# Changing a nanobody against a glutathione S-transferase family protein

The target was a glutathione S-transferase C-terminal domain-containing protein from a Verrucomicrobiota bacterium, possibly a single domain of it. The site was mostly helical, mixing charged and aromatic side chains.

Target sequence: MQSILWRFLESEVEGYGFKLNDIYWQELVPKSEWWAFMRHKERKFGRGCLGLWREQQPQLLEGLARSLLPFEEMLTGHAFLLGERPRFVDFDLHGMLGNFLYSGHYALPAAHCKLKDWHVRMGGVKPVRSQ

Starting nanobody: QVQLVESGGGSVQAGGSLRLSCAASGYTYSIYIMGWFRQAPGKEREGVAALRKNTGRTYYADSVKGRFTVSLDNAKNTVYLQMNSLKPEDTALYYCAAGDFFVPGALWRGAMDYWGQGTQVTVSA

The predicted pose of the binder on its target:
């Protein structure tokens, strides 16, 4: 069921991804905005959250890698997640991974070789919106 | 801080079309959803449409499905609302909004952290 895949993507993959991305917030946010950014995140996620995520970086990376394993397995014998053509789930995952990779400090997990090849393939596919 | 600037509002006759634009600036890397809300005089603000920036997934209020289309130009960090087949009931102050987090099961209507000043849309019979 695609709605189950959506829940998993949003709860697991994106959940780890945004925290990992925010570890490098000082490189990504203009210095004049640092105080406002930090206070905003702490209002939503608790005092000290950015420091906590930095401390938890190894665990967050392991969690992301584990959350991606089902997608690595789905690519066995297939060019895309559900077969030989990209579907909405392919574009969803590609977008989420693009956000995770945005800081330039991360790579896709080394063990997920099929996912890495898939990610290169998806870079050549035009995103599909309103379908 | 993230700033949102709307444009494209105006007056139009029923059945007409308008296109709203909203440009985001600041630390937009943290924006995960963008969308449109509206408030008619004497009514509560309501969600109109939203788009998840990373996946392109769209959400619409039932009252606008099939008539309105939300879209995003990632290069410009600009979200659009194409409004077709406009009705007098669509008359409202339209707000651009953006949110910088995703949690499991979060509804897009409650996910907004940043708001524009609004642009007026008036649809006459």
């Amino acid at each position: 069921m695609q709605s189950i895949l959506w829940r998993f993507l949003e709860s697991e993959v994106e959940g780890y991804g945004f925290k990992l991305n925010d570890i490098y917030w000082q490189e990504l946010v203009p210095k004049s905005e640092w105080w406002a950014f930090m206070r905003h995140k702490e209002r939503k996620f608790g005092r000290g959250c950015l420091g906590l995520w930095r401390e938890q970086q190894p665990q967050l990376l392991e969690g992301l890698a584990r959350s991606l394993l089902p997608f690595e397995e789905m690519l066995t014998g297939h060019a895309f997640l559900l077969g030989e053509r990209p579907r909405f789930v392919d574009f969803d995952l590609h977008g989420m991974l693009g956000n995770f990779l945005y800081s330039g400090h991360y790579a896709l997990p080394a063990a997920h070789c099929k996912l890495k090849d898939w990610h290169v393939r998806m870079g050549g596919v035009k995103p599909v919106r309103s379908q | 801080q993230v700033q949102l600037v709307e444009s494209g509002g105006g007056s139009v006759q029923a059945g007409g079309s308008l296109r709203l634009s909203c440009a985001a600036s600041g630390y937009t890397y943290s924006i995960y959803i963008m969308g449109w809300f509206r408030q008619a005089p004497g009514k509560e603000r309501e969600g109109v449409a939203a788009l998840r920036k990373n996946t392109g997934r769209t959400y619409y209020a039932d009252s606008v499905k099939g008539r309105f289309t939300v879209s995003l130009d990632n290069a410009k960090n600009t979200v659009y609302l194409q409004m077709n087949s406009l009705k007098p009931e669509d008359t409202a102050l339209y707000y651009c909004a953006a949110g910088d987090f995703f949690v499991p099961g979060a509804l897009w209507r409650g996910a907004m952290d940043y708001w524009g000043q609004g642009t007026q849309v008036t649809v006459s019979a």

All structures and outcomes were computed, with a predicted interface score, not an experiment, judging each mutant. Numbering is sequential along each chain, not by an antibody scheme.

## Y to V at position 27

In the binder's CDR1 loop, Y27 lay against target V29, E33 and F37. The calculation disfavored valine, and the start remained the running best. No reliable complex emerged; valine was probably too short to cover this patch.

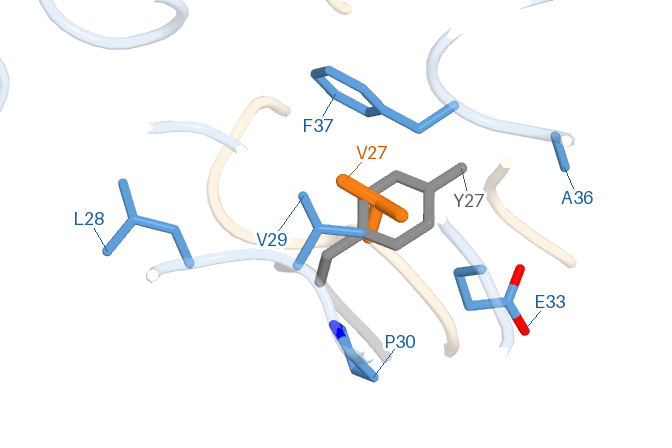
Y to V at position 27 near target V29, E33 and F37, with the old side chain gray, the new orange and target residues blue. Dashes in these pictures mark polar contacts in a single prediction; the text goes by what most predictions agree on, which may be fewer bonds.

## R to K at position 52, F to Y at position 101

CDR2's R52 formed salt bridges with target E10 and E14, while CDR3's F101 touched target K44 and F45. The modelled interface improved, and both changes were kept. Lysine preserved the bridges, tyrosine met target F18 and F45, and binder D100 gained a bridge to target K41. Retaining charge while adjusting aromatic packing may have helped, though neither change was tested alone.

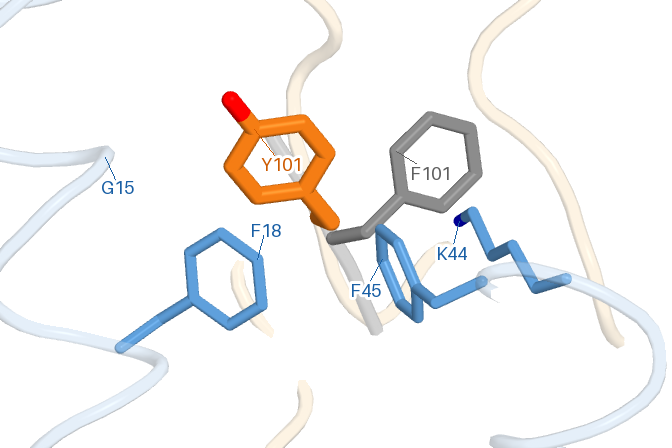
F to Y at position 101, with target G15, F18, K44 and F45.

## S to I at position 30

S30 in CDR1 only grazed target F37 and K41. Isoleucine was far inferior by the score. The binder could not be placed reliably, perhaps because a branched side chain crowded the loop.

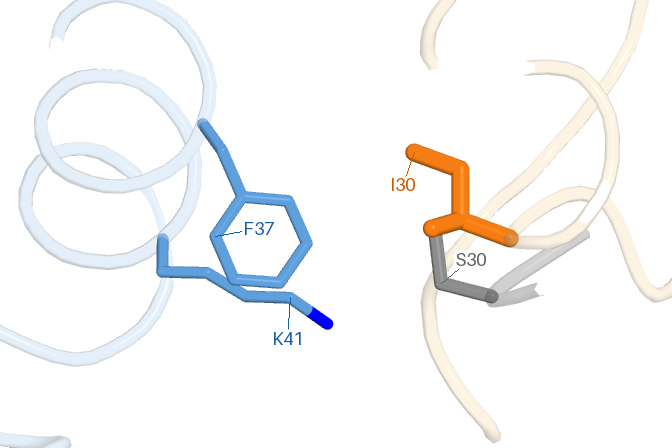
S to I at position 30, with target F37 and K41.

## T to L at position 55, P to M at position 104

CDR2's T55 rested on target D92, and CDR3's P104 on target S11. The pair was strongly disfavored and gave no dependable structure. Leucine may have suited the acidic neighbor poorly, or losing proline may have loosened CDR3.

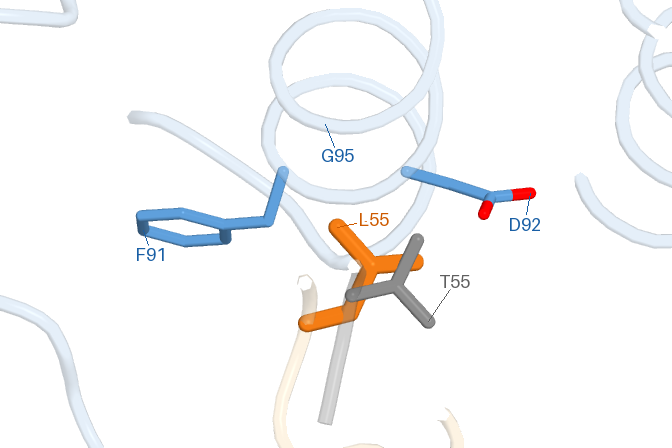
T to L at position 55, with target F91, D92 and G95.

## R to V at position 57

R57 in CDR2 leaned on target W6 and formed a salt bridge with target D92. Valine was expected to hurt greatly. Its placement was uncertain, but it presumably lacked the reach and charge for those contacts.

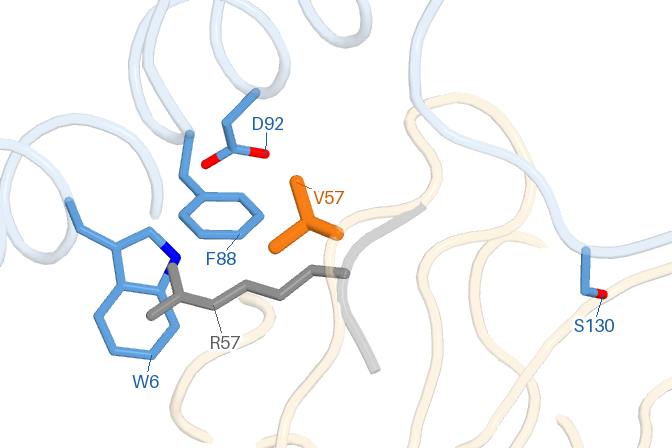
R to V at position 57, with target W6, F88 and D92.

## Y to W at position 32, G to T at position 56

CDR1's Y32 contacted target E14 and N99, while CDR2's G56 brushed target S130. The modelled interface deteriorated sharply, leaving no trustworthy arrangement. Both changes added bulk, and either might have strained its loop.

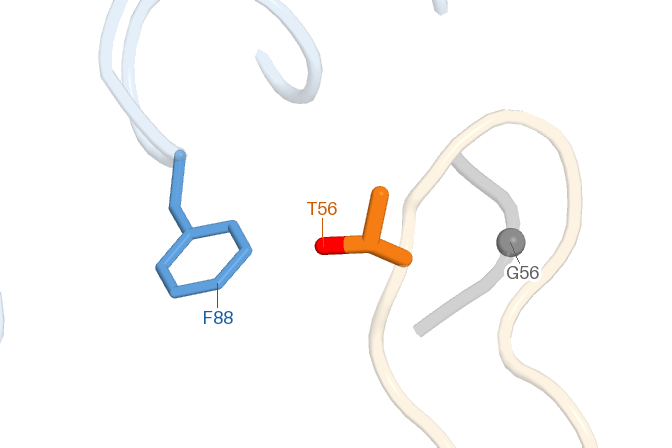
G to T at position 56, with target F88.

## V to G at position 103, Y to F at position 114

In CDR3, V103 had no lasting target contact, while Y114 touched and hydrogen-bonded to target H40. The calculation strongly favored this mutant, which became the running best. Phenylalanine stayed against H40 without the hydrogen bond, and glycine skimmed target E10. Binder Y101 gained a hydrogen bond to E10's backbone and packing against target E14 and G15. Glycine may have let the loop settle closer, but the credit could not be divided.

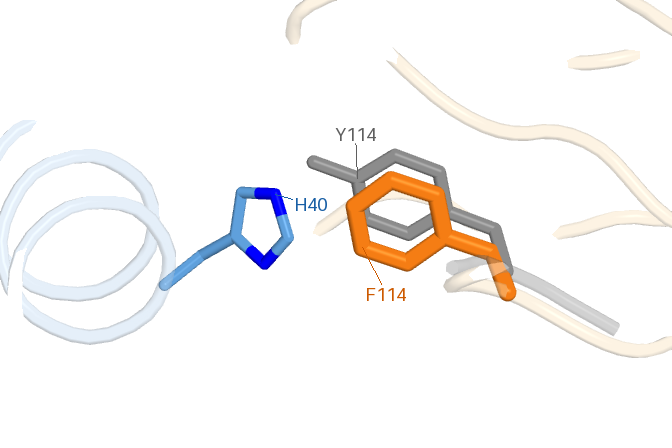
Y to F at position 114, with target H40.

## R to V at position 109

CDR3's R109 made no persistent contact with the target. By the score, valine was much inferior. It made no steady contact either, but binder Y101 lost its hydrogen bond to target E10 and its packing on target E14, suggesting an indirect effect on loop shape.

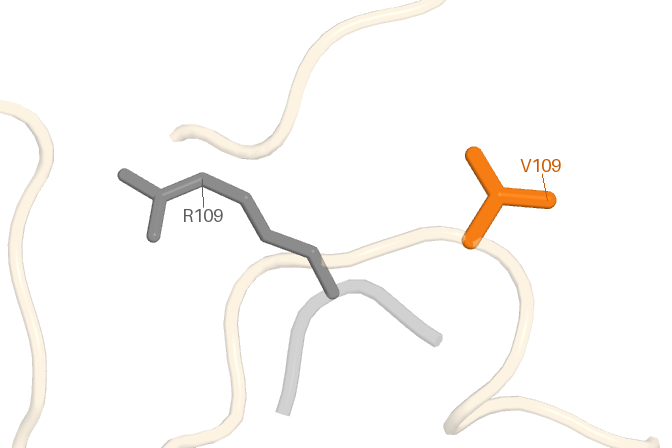
R to V at position 109, with the old binder laid onto the new pose and no target residue close enough to draw.

## Y to H at position 29, D to Q at position 100

CDR1's Y29 hydrogen-bonded to target D22 amid target L28, V29, F37 and Y102. CDR3's D100 hydrogen-bonded to target H40 and bridged to target K41 and K44. Together the changes were expected to hurt badly. No reliable complex was obtained; a smaller ring, a lost negative charge or both could have been responsible.

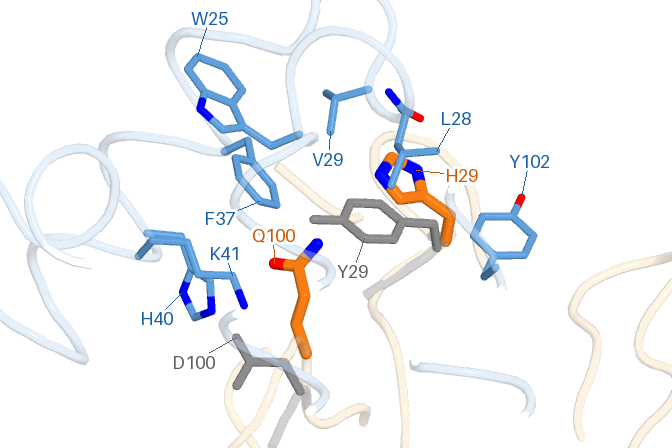
Y to H at position 29 and D to Q at position 100, laid onto the earlier design's pose, with target L28, F37, H40, K41 and Y102.

## Y to D at position 27, Y to S at position 101

Binder Y27 covered target V29, E33, A36 and F37, while binder Y101 engaged target E10, E14, G15, F18 and K44. The calculation heavily disfavored the pair. The binder's position was unresolved, plausibly because small polar residues could not replace the rings' packing.

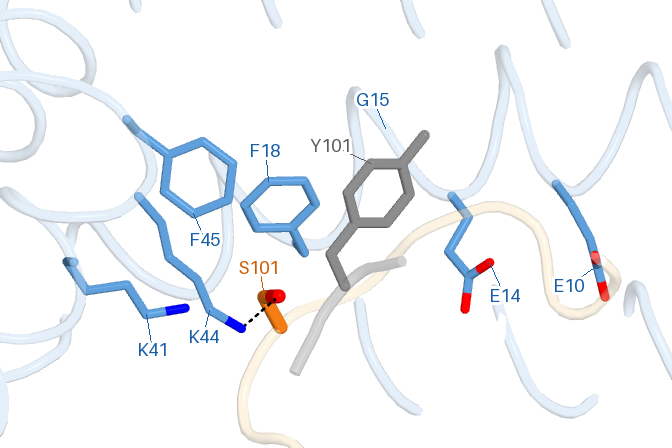
Y to S at position 101, with target E10, E14, G15 and F18.

## L to S at position 107

L107 in CDR3 had no steady partner on the target. Serine was superior by the score and was carried forward. It too lacked a partner, but binder Y27 gained packing on target H40, and binder D100 on target H40 and F45, while losing its bridge to target K44. The loop may have adjusted, though no direct contact explained the gain.

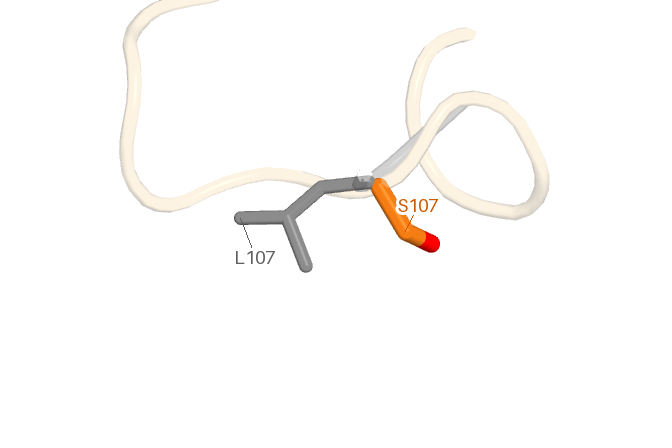
L to S at position 107, with no target residue close enough to draw.

## R to L at position 57

Binder R57 still touched target W6 and paired with target D92. With leucine, the modelled interface deteriorated. The new side chain lay against target F88, F91 and D92, and binder K52 picked up a bridge to D92, but binder Y32 lost target F18 and N99. As with valine, a hydrophobic residue apparently could not replace arginine's length and charge.

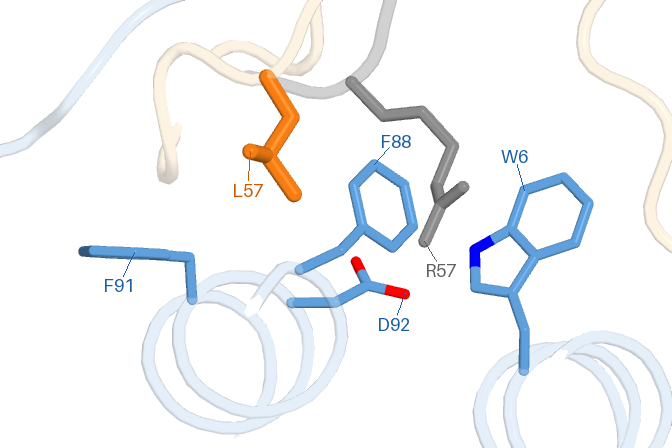
R to L at position 57, with target W6, F88, F91 and D92.

## K to N at position 52

Binder K52 formed salt bridges with target E10 and E14. Asparagine was strongly disfavored. It merely grazed target W6 and E14, and binder N54 lost its hydrogen bond to E14. This acidic patch seemed to need a long, positive side chain, as lysine and arginine had both supplied.

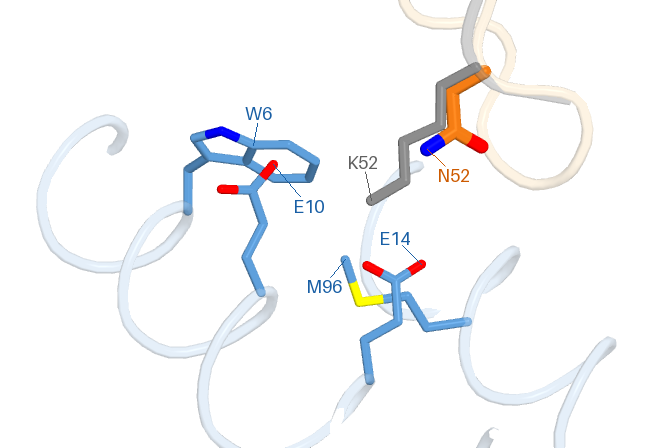
K to N at position 52, with target W6, E10 and E14.

## K to R at position 53, N to G at position 54

In CDR2, K53 had no regular target contact, whereas N54 hydrogen-bonded to target E14 and touched target G95 and N99. The mutant was inferior by the score. Arginine found no steady partner, and glycine scarcely reached G95. Losing asparagine's contacts was the likelier cause, though it was not isolated.

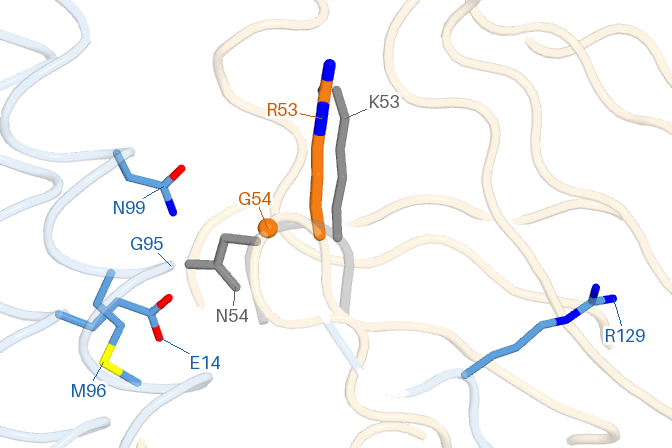
N to G at position 54 and K to R at position 53, with target E14, G95 and N99.

## Y to R at position 32, F to Y at position 114

Binder Y32 sat against target E14, F18 and N99, and binder F114 against target H40. The modelled interface deteriorated greatly. Arginine ended up near target K41, suggesting repulsion between positive charges. The restored tyrosine hardly met H40 and may also have contributed.

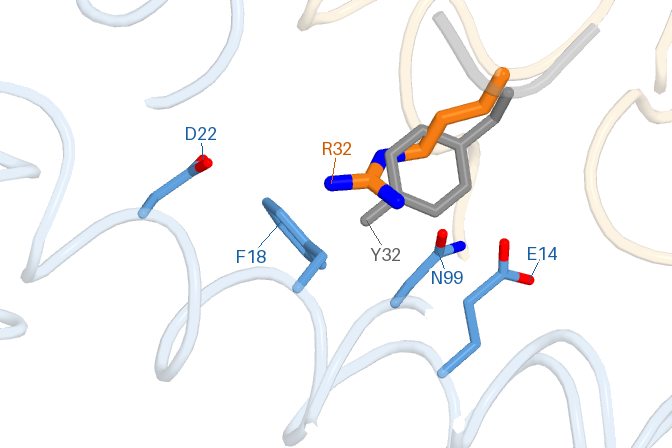
Y to R at position 32, with target E14, F18, D22 and N99.

## N to R at position 54, Y to V at position 101

Binder N54 contacted target E14, G95 and N99, while binder Y101 spanned target E10, E14, G15, F18, K44 and F45. This pair scored as far inferior. Arginine hydrogen-bonded to N99 instead of E14, and valine retained only F18 and F45. Losing tyrosine's reach probably mattered, although arginine's share was unknown.

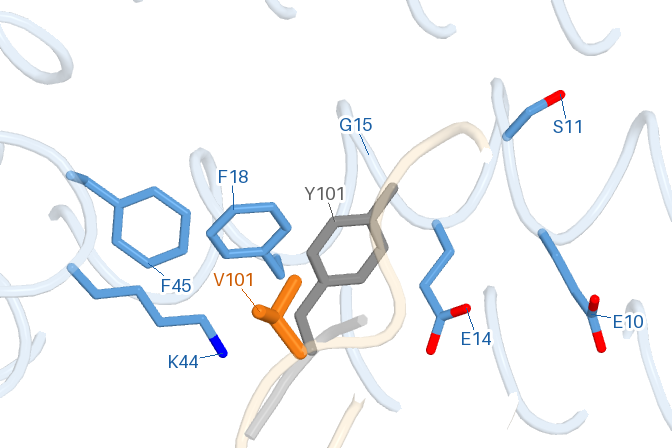
Y to V at position 101, with target E10, E14, F18 and F45.

## Y to K at position 29

Binder Y29 hydrogen-bonded to target D22 and nestled among target L28, V29, F37 and Y102. Lysine was expected to hurt severely. It kept only Y102, and the binder shifted, breaking the bridge from its K52 to target E14. A flexible, charged chain apparently could not fill this largely hydrophobic pocket.

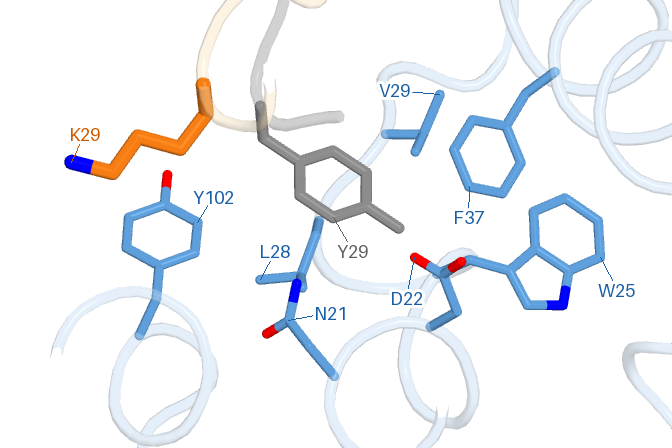
Y to K at position 29, with target D22, L28, V29, F37 and Y102.

## The overall best

The best design carried R to K at position 52, F to Y at position 101, V to G at position 103, L to S at position 107 and Y to F at position 114. It was far superior to the start by the score, with a confidently predicted interface.

Final sequence: QVQLVESGGGSVQAGGSLRLSCAASGYTYSIYIMGWFRQAPGKEREGVAALKKNTGRTYYADSVKGRFTVSLDNAKNTVYLQMNSLKPEDTALYYCAAGDYFGPGASWRGAMDFWGQGTQVTVSA

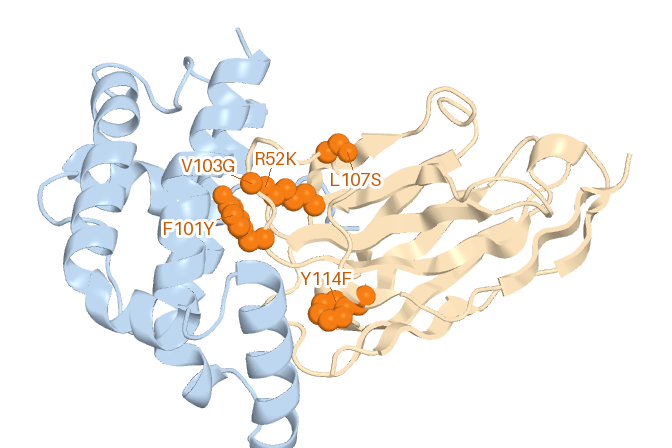
The final complex, with the target pale blue, the binder pale orange and side chains that differ from the start as orange spheres.

## What this target wants

In CDR1, the predictions favored tyrosines at positions 27 and 29 over the patch around target V29 and F37, with a small serine at 30. Tyrosine also appeared to suit position 32, though it was only replaced in paired changes.

In CDR2, they favored long, positive side chains: lysine at 52 for target E10 and E14, and arginine at 57 for target W6 and D92. Asparagine at 54 supplied a hydrogen bond to E14.

In CDR3, the favored design set D100 and D113 against the target's H40, K41 and K44 patch. Its Y101 reached from target E10 to F45, and its F114 rested on target H40. Glycine at 103 and serine at 107 accompanied gains, but only serine was tested alone.

The predictions argued against shrinking the interface tyrosines, removing the positive charges at 52 and 57, or adding bulk at 30. They also favored keeping binder R109, which mattered despite having no steady contact with the target.